# Designing an antibody Fv against a Microbulbifer 2Fe-2S protein

The site on this 2Fe-2S iron-sulfur cluster-binding protein, from an unclassified Microbulbifer, mixes charged and polar side chains with a few hydrophobic ones across helix, strand and loop. Covering such a surface strips water from polar groups, a cost that a binder has to recover.

Target sequence: MEIQVKTREGESQSIEVESGSNLMQVLSEDFDVAGTCGGSASCGTCHIYLNATWTQILGEQTEDESYMLEALADMVEVRPGSRLACQITLCEEHCGLQLELAPEV

Starting Fv: VH: EVQLVQSGAEVKKPGESLRISCKGSGYTSDPYVIEWVRQMPGKGLEWMGDIDAESGFTNYSPSFQGHVTISADKSISTAYLQWSSLKASDTAMYYCARLAVVKGIIFYYWGQGTLVTVSS VL: DIVMTQTPLSLPVTPGEPASISCKSSQSLLLKNNGKNALTWYLQKPGQSPQLLIYWASNRFSGVPDRFSGSGSGTDFTLKISRVEAEDVGVYYCQNLKGIGKTFGQGTKLEIK

All structures and binding outcomes here are computed, and none has been measured. The prefixes H: and L: mark the binder's heavy and light chains, and residues without a prefix belong to the target. Numbering is sequential along each chain and follows no antibody scheme.

Round 1. H:Gly104Val adds a side chain to a CDR-H3 glycine whose backbone hydrogen-bonds to Glu60. Introducing it decreases predicted affinity relative to the starting design, and it is dropped. The valine only grazes Glu60, and neighbouring H:Lys103 also loses its backbone bond to that residue. Glycine probably permits a loop shape that presents both backbone groups to the glutamate.

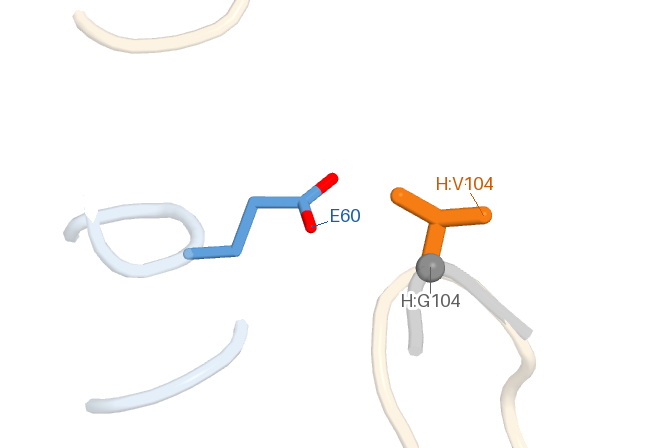
H:Gly104Val beside Glu60, with the old residue in gray, the new side chain in orange and the target in blue. Dashes in these pictures mark polar contacts in a single prediction; the text goes by what most predictions agree on, which may be fewer bonds.

Round 2. H:Asn59Arg replaces a CDR-H2 asparagine that hydrogen-bonds to Gln98 on a target strand. The predicted outcome is essentially no change in affinity, so asparagine stays. Arginine rests against Gln98 without the bond, and light-chain packing on Trp54, Gln56 and Leu58 is lost. The contacts do not explain why these losses cost so little.

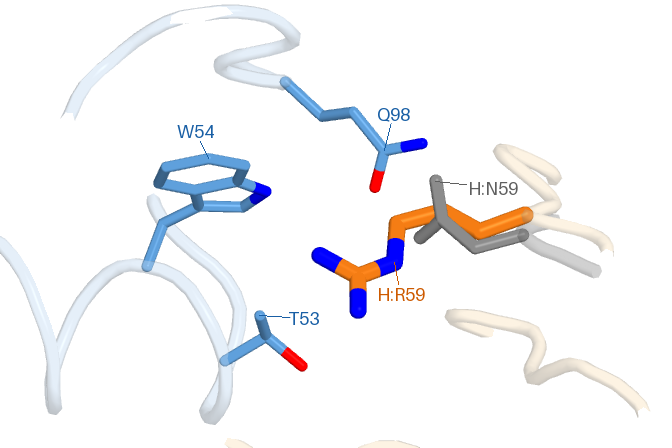
H:Asn59Arg with target residues Thr53, Trp54 and Gln98.

Round 3. H:Ser55Gln lengthens a CDR-H2 residue whose backbone hydrogen-bonds to Lys6. According to the prediction, the variant binds much like the best design so far, and it is not kept. Glutamine retains that bond, adds one to the Tyr49 backbone and lies against Glu100. Elsewhere H:Phe57 gains Leu99 while H:Val101 loses Ala52 and Thr55, so gains and losses may cancel.

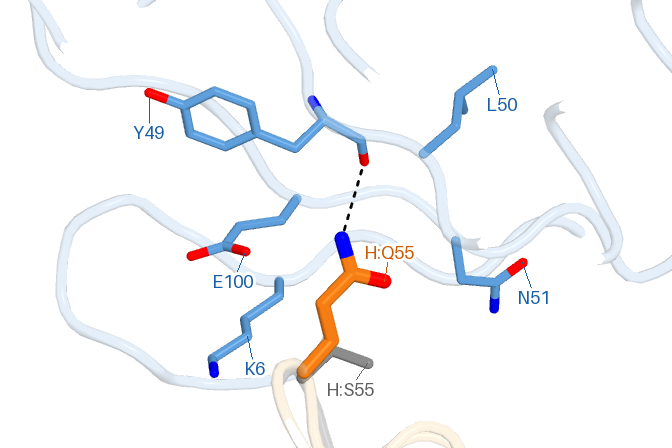
H:Ser55Gln with target residues Lys6, Tyr49 and Glu100.

Round 4. L:Leu97Tyr changes a CDR-L3 leucine that both packs against Gln56 and hydrogen-bonds to it through the backbone. Predicted binding holds, and leucine stays. Tyrosine still contacts Gln56 but lacks the bond, for which its broad ring may compensate.

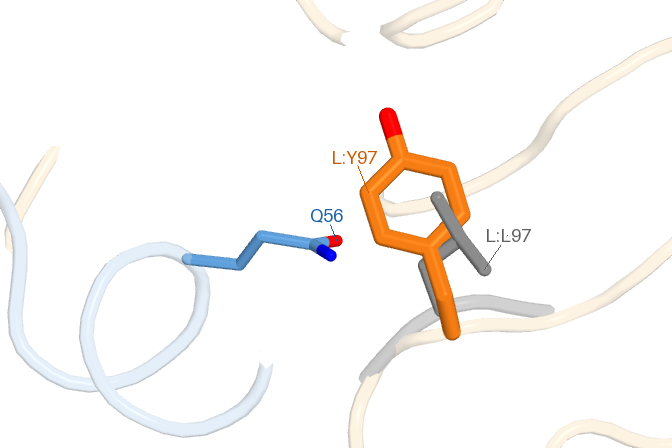
L:Leu97Tyr beside target residue Gln56.

Round 5. H:Val101Ile enlarges a CDR-H3 valine that nestles against Ala52, Thr55 and Gln56 of the target's helix and against Glu60 just beyond it. Next to the best design so far, the variant is predicted to bind worse, and it is dropped. Isoleucine keeps only Gln56, and packing is also lost between L:Lys98 and Glu93 and between L:Ile100 and Gly96. Extra bulk on a stiff, beta-branched side chain may fit this spot poorly.

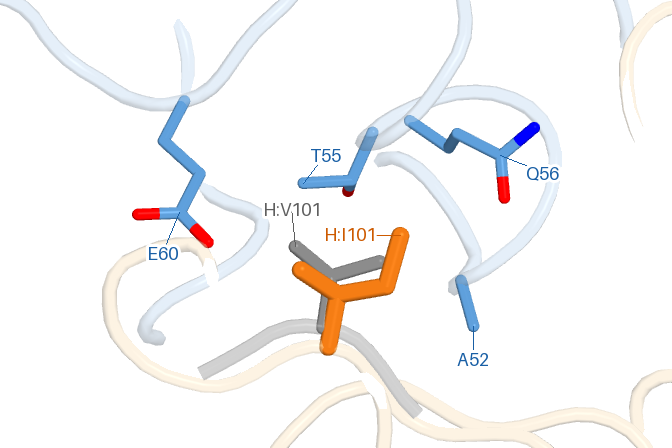
H:Val101Ile with target residues Ala52, Thr55, Gln56 and Glu60.

Round 6. H:Val101Leu replaces the same valine, in contact with Ala52, Thr55, Gln56 and Glu60. Introducing leucine leaves predicted affinity about unchanged, and valine stays. Leucine keeps all of these except Ala52, which H:Pro31 now touches. Since leucine and isoleucine are the same size, shape is the likely difference: branching farther from the backbone may let the added carbon fit.

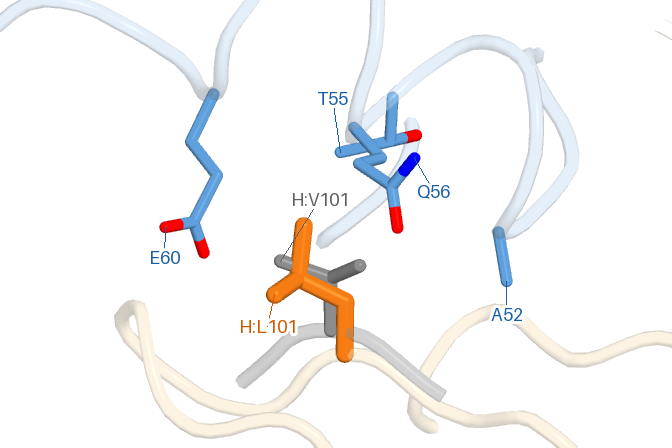
H:Val101Leu with target residues Ala52, Thr55, Gln56 and Glu60.

Round 7. H:Thr58Leu changes a CDR-H2 threonine whose backbone hydrogen-bonds to Gln98. The computed outcome is no real change in affinity, and the change is not kept. The bond survives, and H:Phe57 picks up Leu99. A contact made by the main chain plausibly tolerates this swap of side chain.

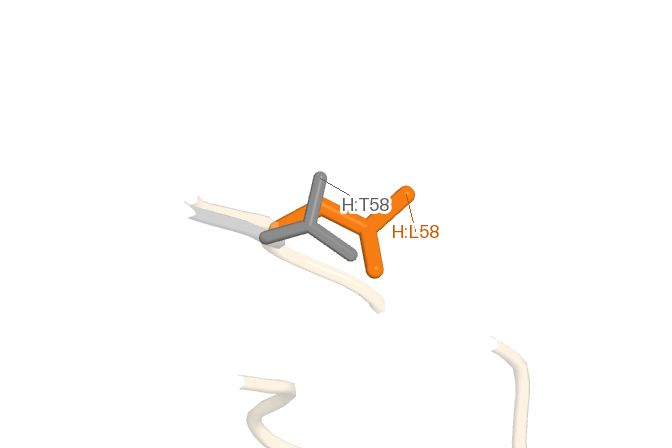
H:Thr58Leu, with no target residue near enough to draw.

Round 8. H:Pro31Tyr replaces a CDR-H1 proline lying against Asn51, Pro80 and Gly81. According to the prediction, the variant binds about as well as the best design so far, so proline stays. Tyrosine keeps those contacts, reaches Ala52 and Thr55, and hydrogen-bonds to Thr55 and the Asn51 backbone. Contacts with Arg79 and Ile57 appear elsewhere, but H:Val101 loses Ala52 and Thr55. The ring may partly be taking over surface that was already covered.

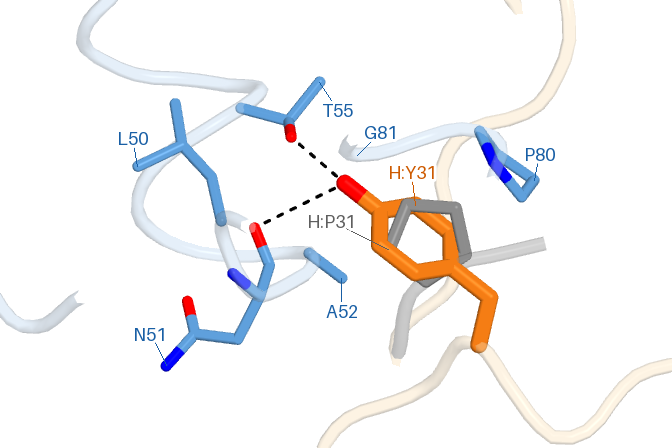
H:Pro31Tyr with target residues Asn51, Ala52, Thr55, Pro80 and Gly81.

Round 9. H:Phe57Ile swaps out a CDR-H2 ring that lies across the strand residues Gln4, Lys6 and Gln98. Predicted binding worsens sharply, and the change is dropped. The variant cannot be placed reliably on the target, so its contacts are unknown. A flat aromatic face probably spans these long side chains in a way that isoleucine cannot.

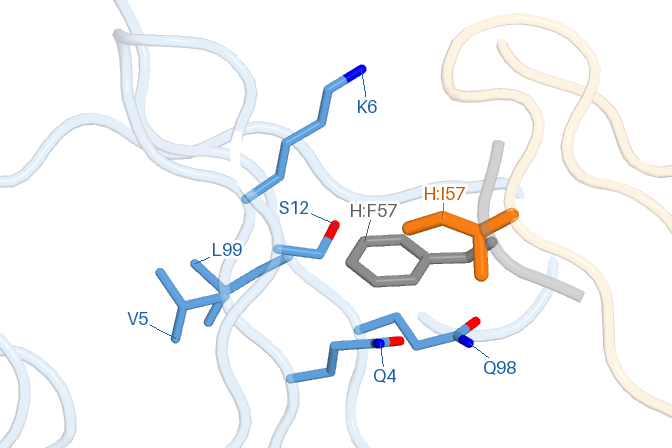
H:Phe57Ile with target residues Gln4, Val5, Lys6, Ser12, Gln98 and Leu99.

Round 10. H:Thr58Pro returns to the threonine whose backbone bonds to Gln98. Next to the best design so far, the variant is predicted to bind far worse, and threonine stays. Proline loses the bond and hardly reaches Gln98, although H:Phe57 gains Ser12. Unlike threonine and leucine, proline has no amide hydrogen and restricts the backbone, either of which could explain the loss.

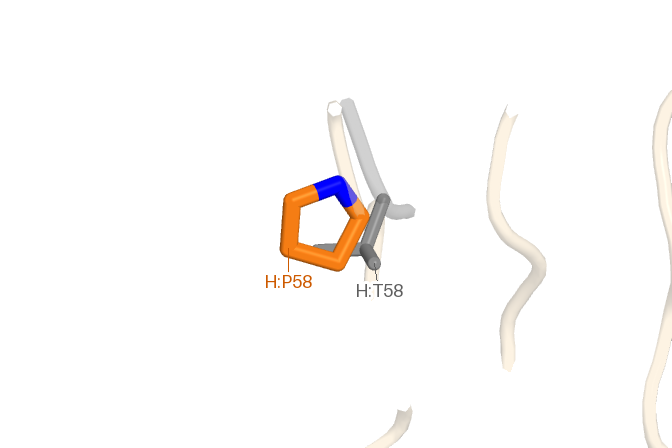
H:Thr58Pro, with no target residue within drawing range.

Round 11. L:Asn33Gln extends a CDR-L1 asparagine that touches Leu58. Introducing it leaves modelled affinity about where it was, and it is not kept. Glutamine retains Leu58 and adds packing and a hydrogen bond with His94. The new bond may only repay the cost of displacing water and ordering a longer side chain.

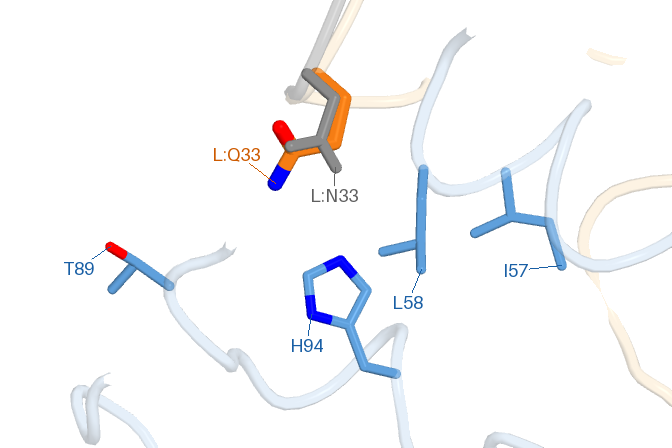
L:Asn33Gln with target residues Ile57, Leu58, Thr89 and His94.

Round 12. H:Asp30Pro replaces a CDR-H1 aspartate that just brushes Pro80. The predicted outcome is a gain of affinity, and this variant becomes the best design so far. Proline itself only skims Arg79 and Pro80. However, H:Val33 and H:Leu99 now pack against Ala52 and H:Asp52 hydrogen-bonds to Asn51, while L:Ile100 loses Gly96. The benefit looks indirect, perhaps from a stiffer loop that seats the heavy chain more closely.

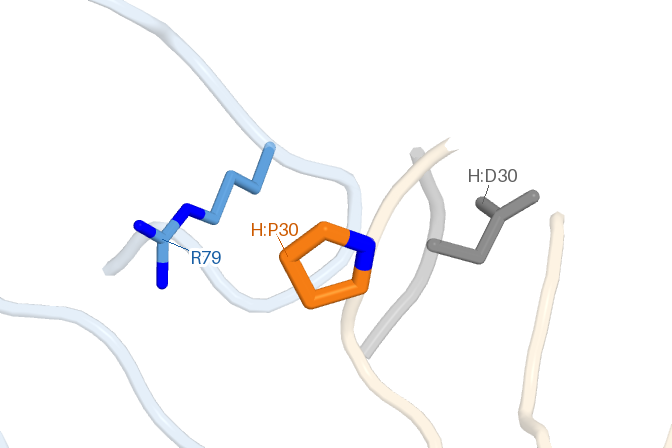
H:Asp30Pro near target residue Arg79, with the old binder laid onto the new pose.

Round 13. H:Pro31Asp, made with H:Pro30 in place, replaces the proline touching Asn51, Pro80 and Gly81. According to the prediction, the variant binds better than the best design so far, and it is carried forward. Aspartate forms a backbone-to-backbone hydrogen bond with Ala52, bonds to the Gly81 backbone and lies against Arg79 and Pro80. H:Ser29 and H:Val102 also reach Pro80, while L:Leu31 and L:Trp56 let go of Gln56. A short polar residue probably suits the exposed target backbone here. Tyrosine also added hydrogen bonds, without a gain, but it was tried before H:Pro30 was present.

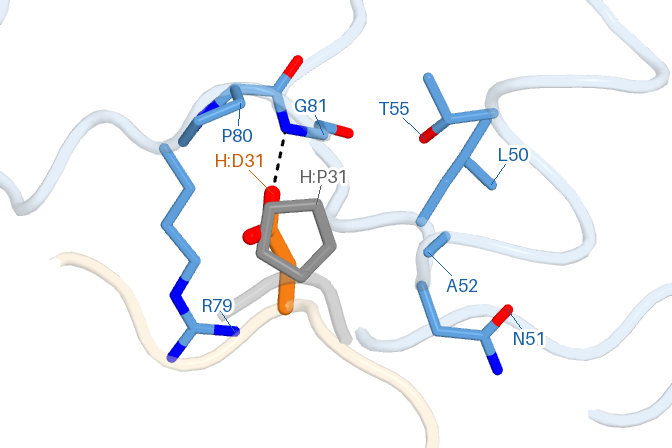
H:Pro31Asp with target residues Asn51, Ala52, Arg79, Pro80 and Gly81.

Round 14. H:Ala100Ser adds a hydroxyl to a CDR-H3 alanine in marginal contact with Ala52. Predicted binding holds, and alanine stays. Serine's contact is just as faint, and H:Val102 loses Pro80. The hydroxyl appears to find no partner on the target.

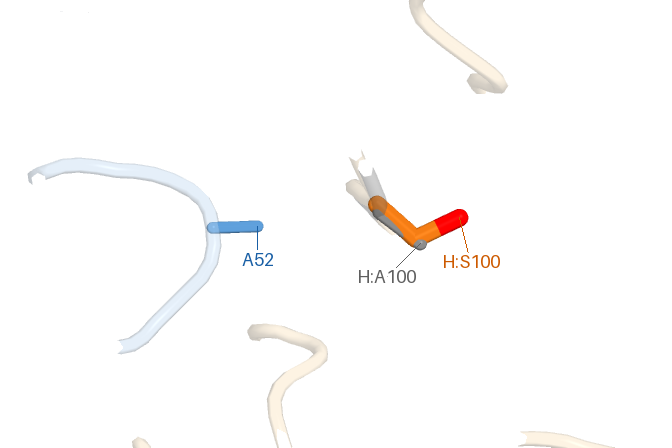
H:Ala100Ser beside target residue Ala52.

Round 15. H:Lys103Arg changes the CDR-H3 lysine whose backbone hydrogen-bonds to Glu60. Next to the best design so far, the variant is expected to bind about equally well, and lysine stays. Arginine preserves both the bond and the positive charge, which probably explains the tie.

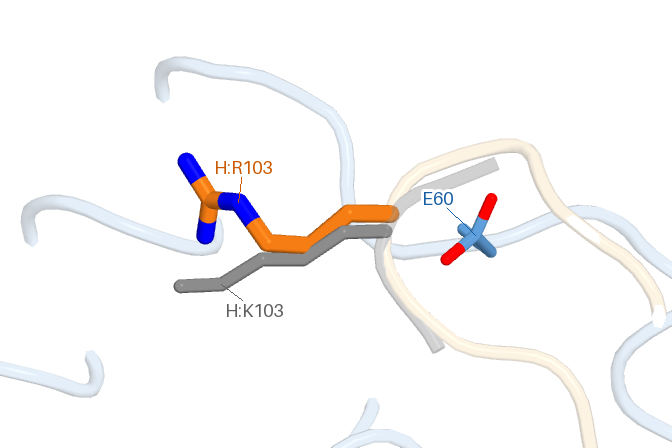
H:Lys103Arg beside target residue Glu60.

The best design overall carries H:Asp30Pro and H:Pro31Asp. It is predicted to bind far better than the starting design, and its interface is modelled with confidence.

Final Fv: VH: EVQLVQSGAEVKKPGESLRISCKGSGYTSPDYVIEWVRQMPGKGLEWMGDIDAESGFTNYSPSFQGHVTISADKSISTAYLQWSSLKASDTAMYYCARLAVVKGIIFYYWGQGTLVTVSS VL: DIVMTQTPLSLPVTPGEPASISCKSSQSLLLKNNGKNALTWYLQKPGQSPQLLIYWASNRFSGVPDRFSGSGSGTDFTLKISRVEAEDVGVYYCQNLKGIGKTFGQGTKLEIK

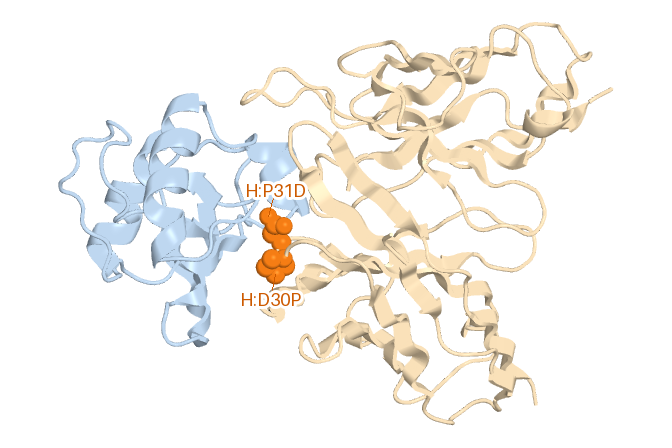
The whole final complex, with the target in pale blue, the binder in pale orange and the side chains that differ from the start as orange spheres.

Against this target, the predictions favor a binder that combines backbone hydrogen bonds with well-fitted nonpolar side chains. In CDR-H1 they favor proline at H:30, probably for loop shape, followed by aspartate at H:31 to engage Ala52 and the loop from Arg79 to Gly81. In CDR-H2 they favor an aromatic ring at H:57 across the target's strands, and a residue at H:58, such as threonine or leucine, whose backbone can bond to Gln98. In CDR-H3 they favor valine or leucine at H:101 against the helix, and glycine at H:104 so that the loop backbone meets Glu60.

The changes to avoid, by these predictions, are above all isoleucine at H:57 and proline at H:58, then isoleucine at H:101 and valine at H:104. The larger side chains tried at H:55, H:59, H:100, H:103, L:33 and L:97 are tolerated but bring no predicted gain, even where they add contacts.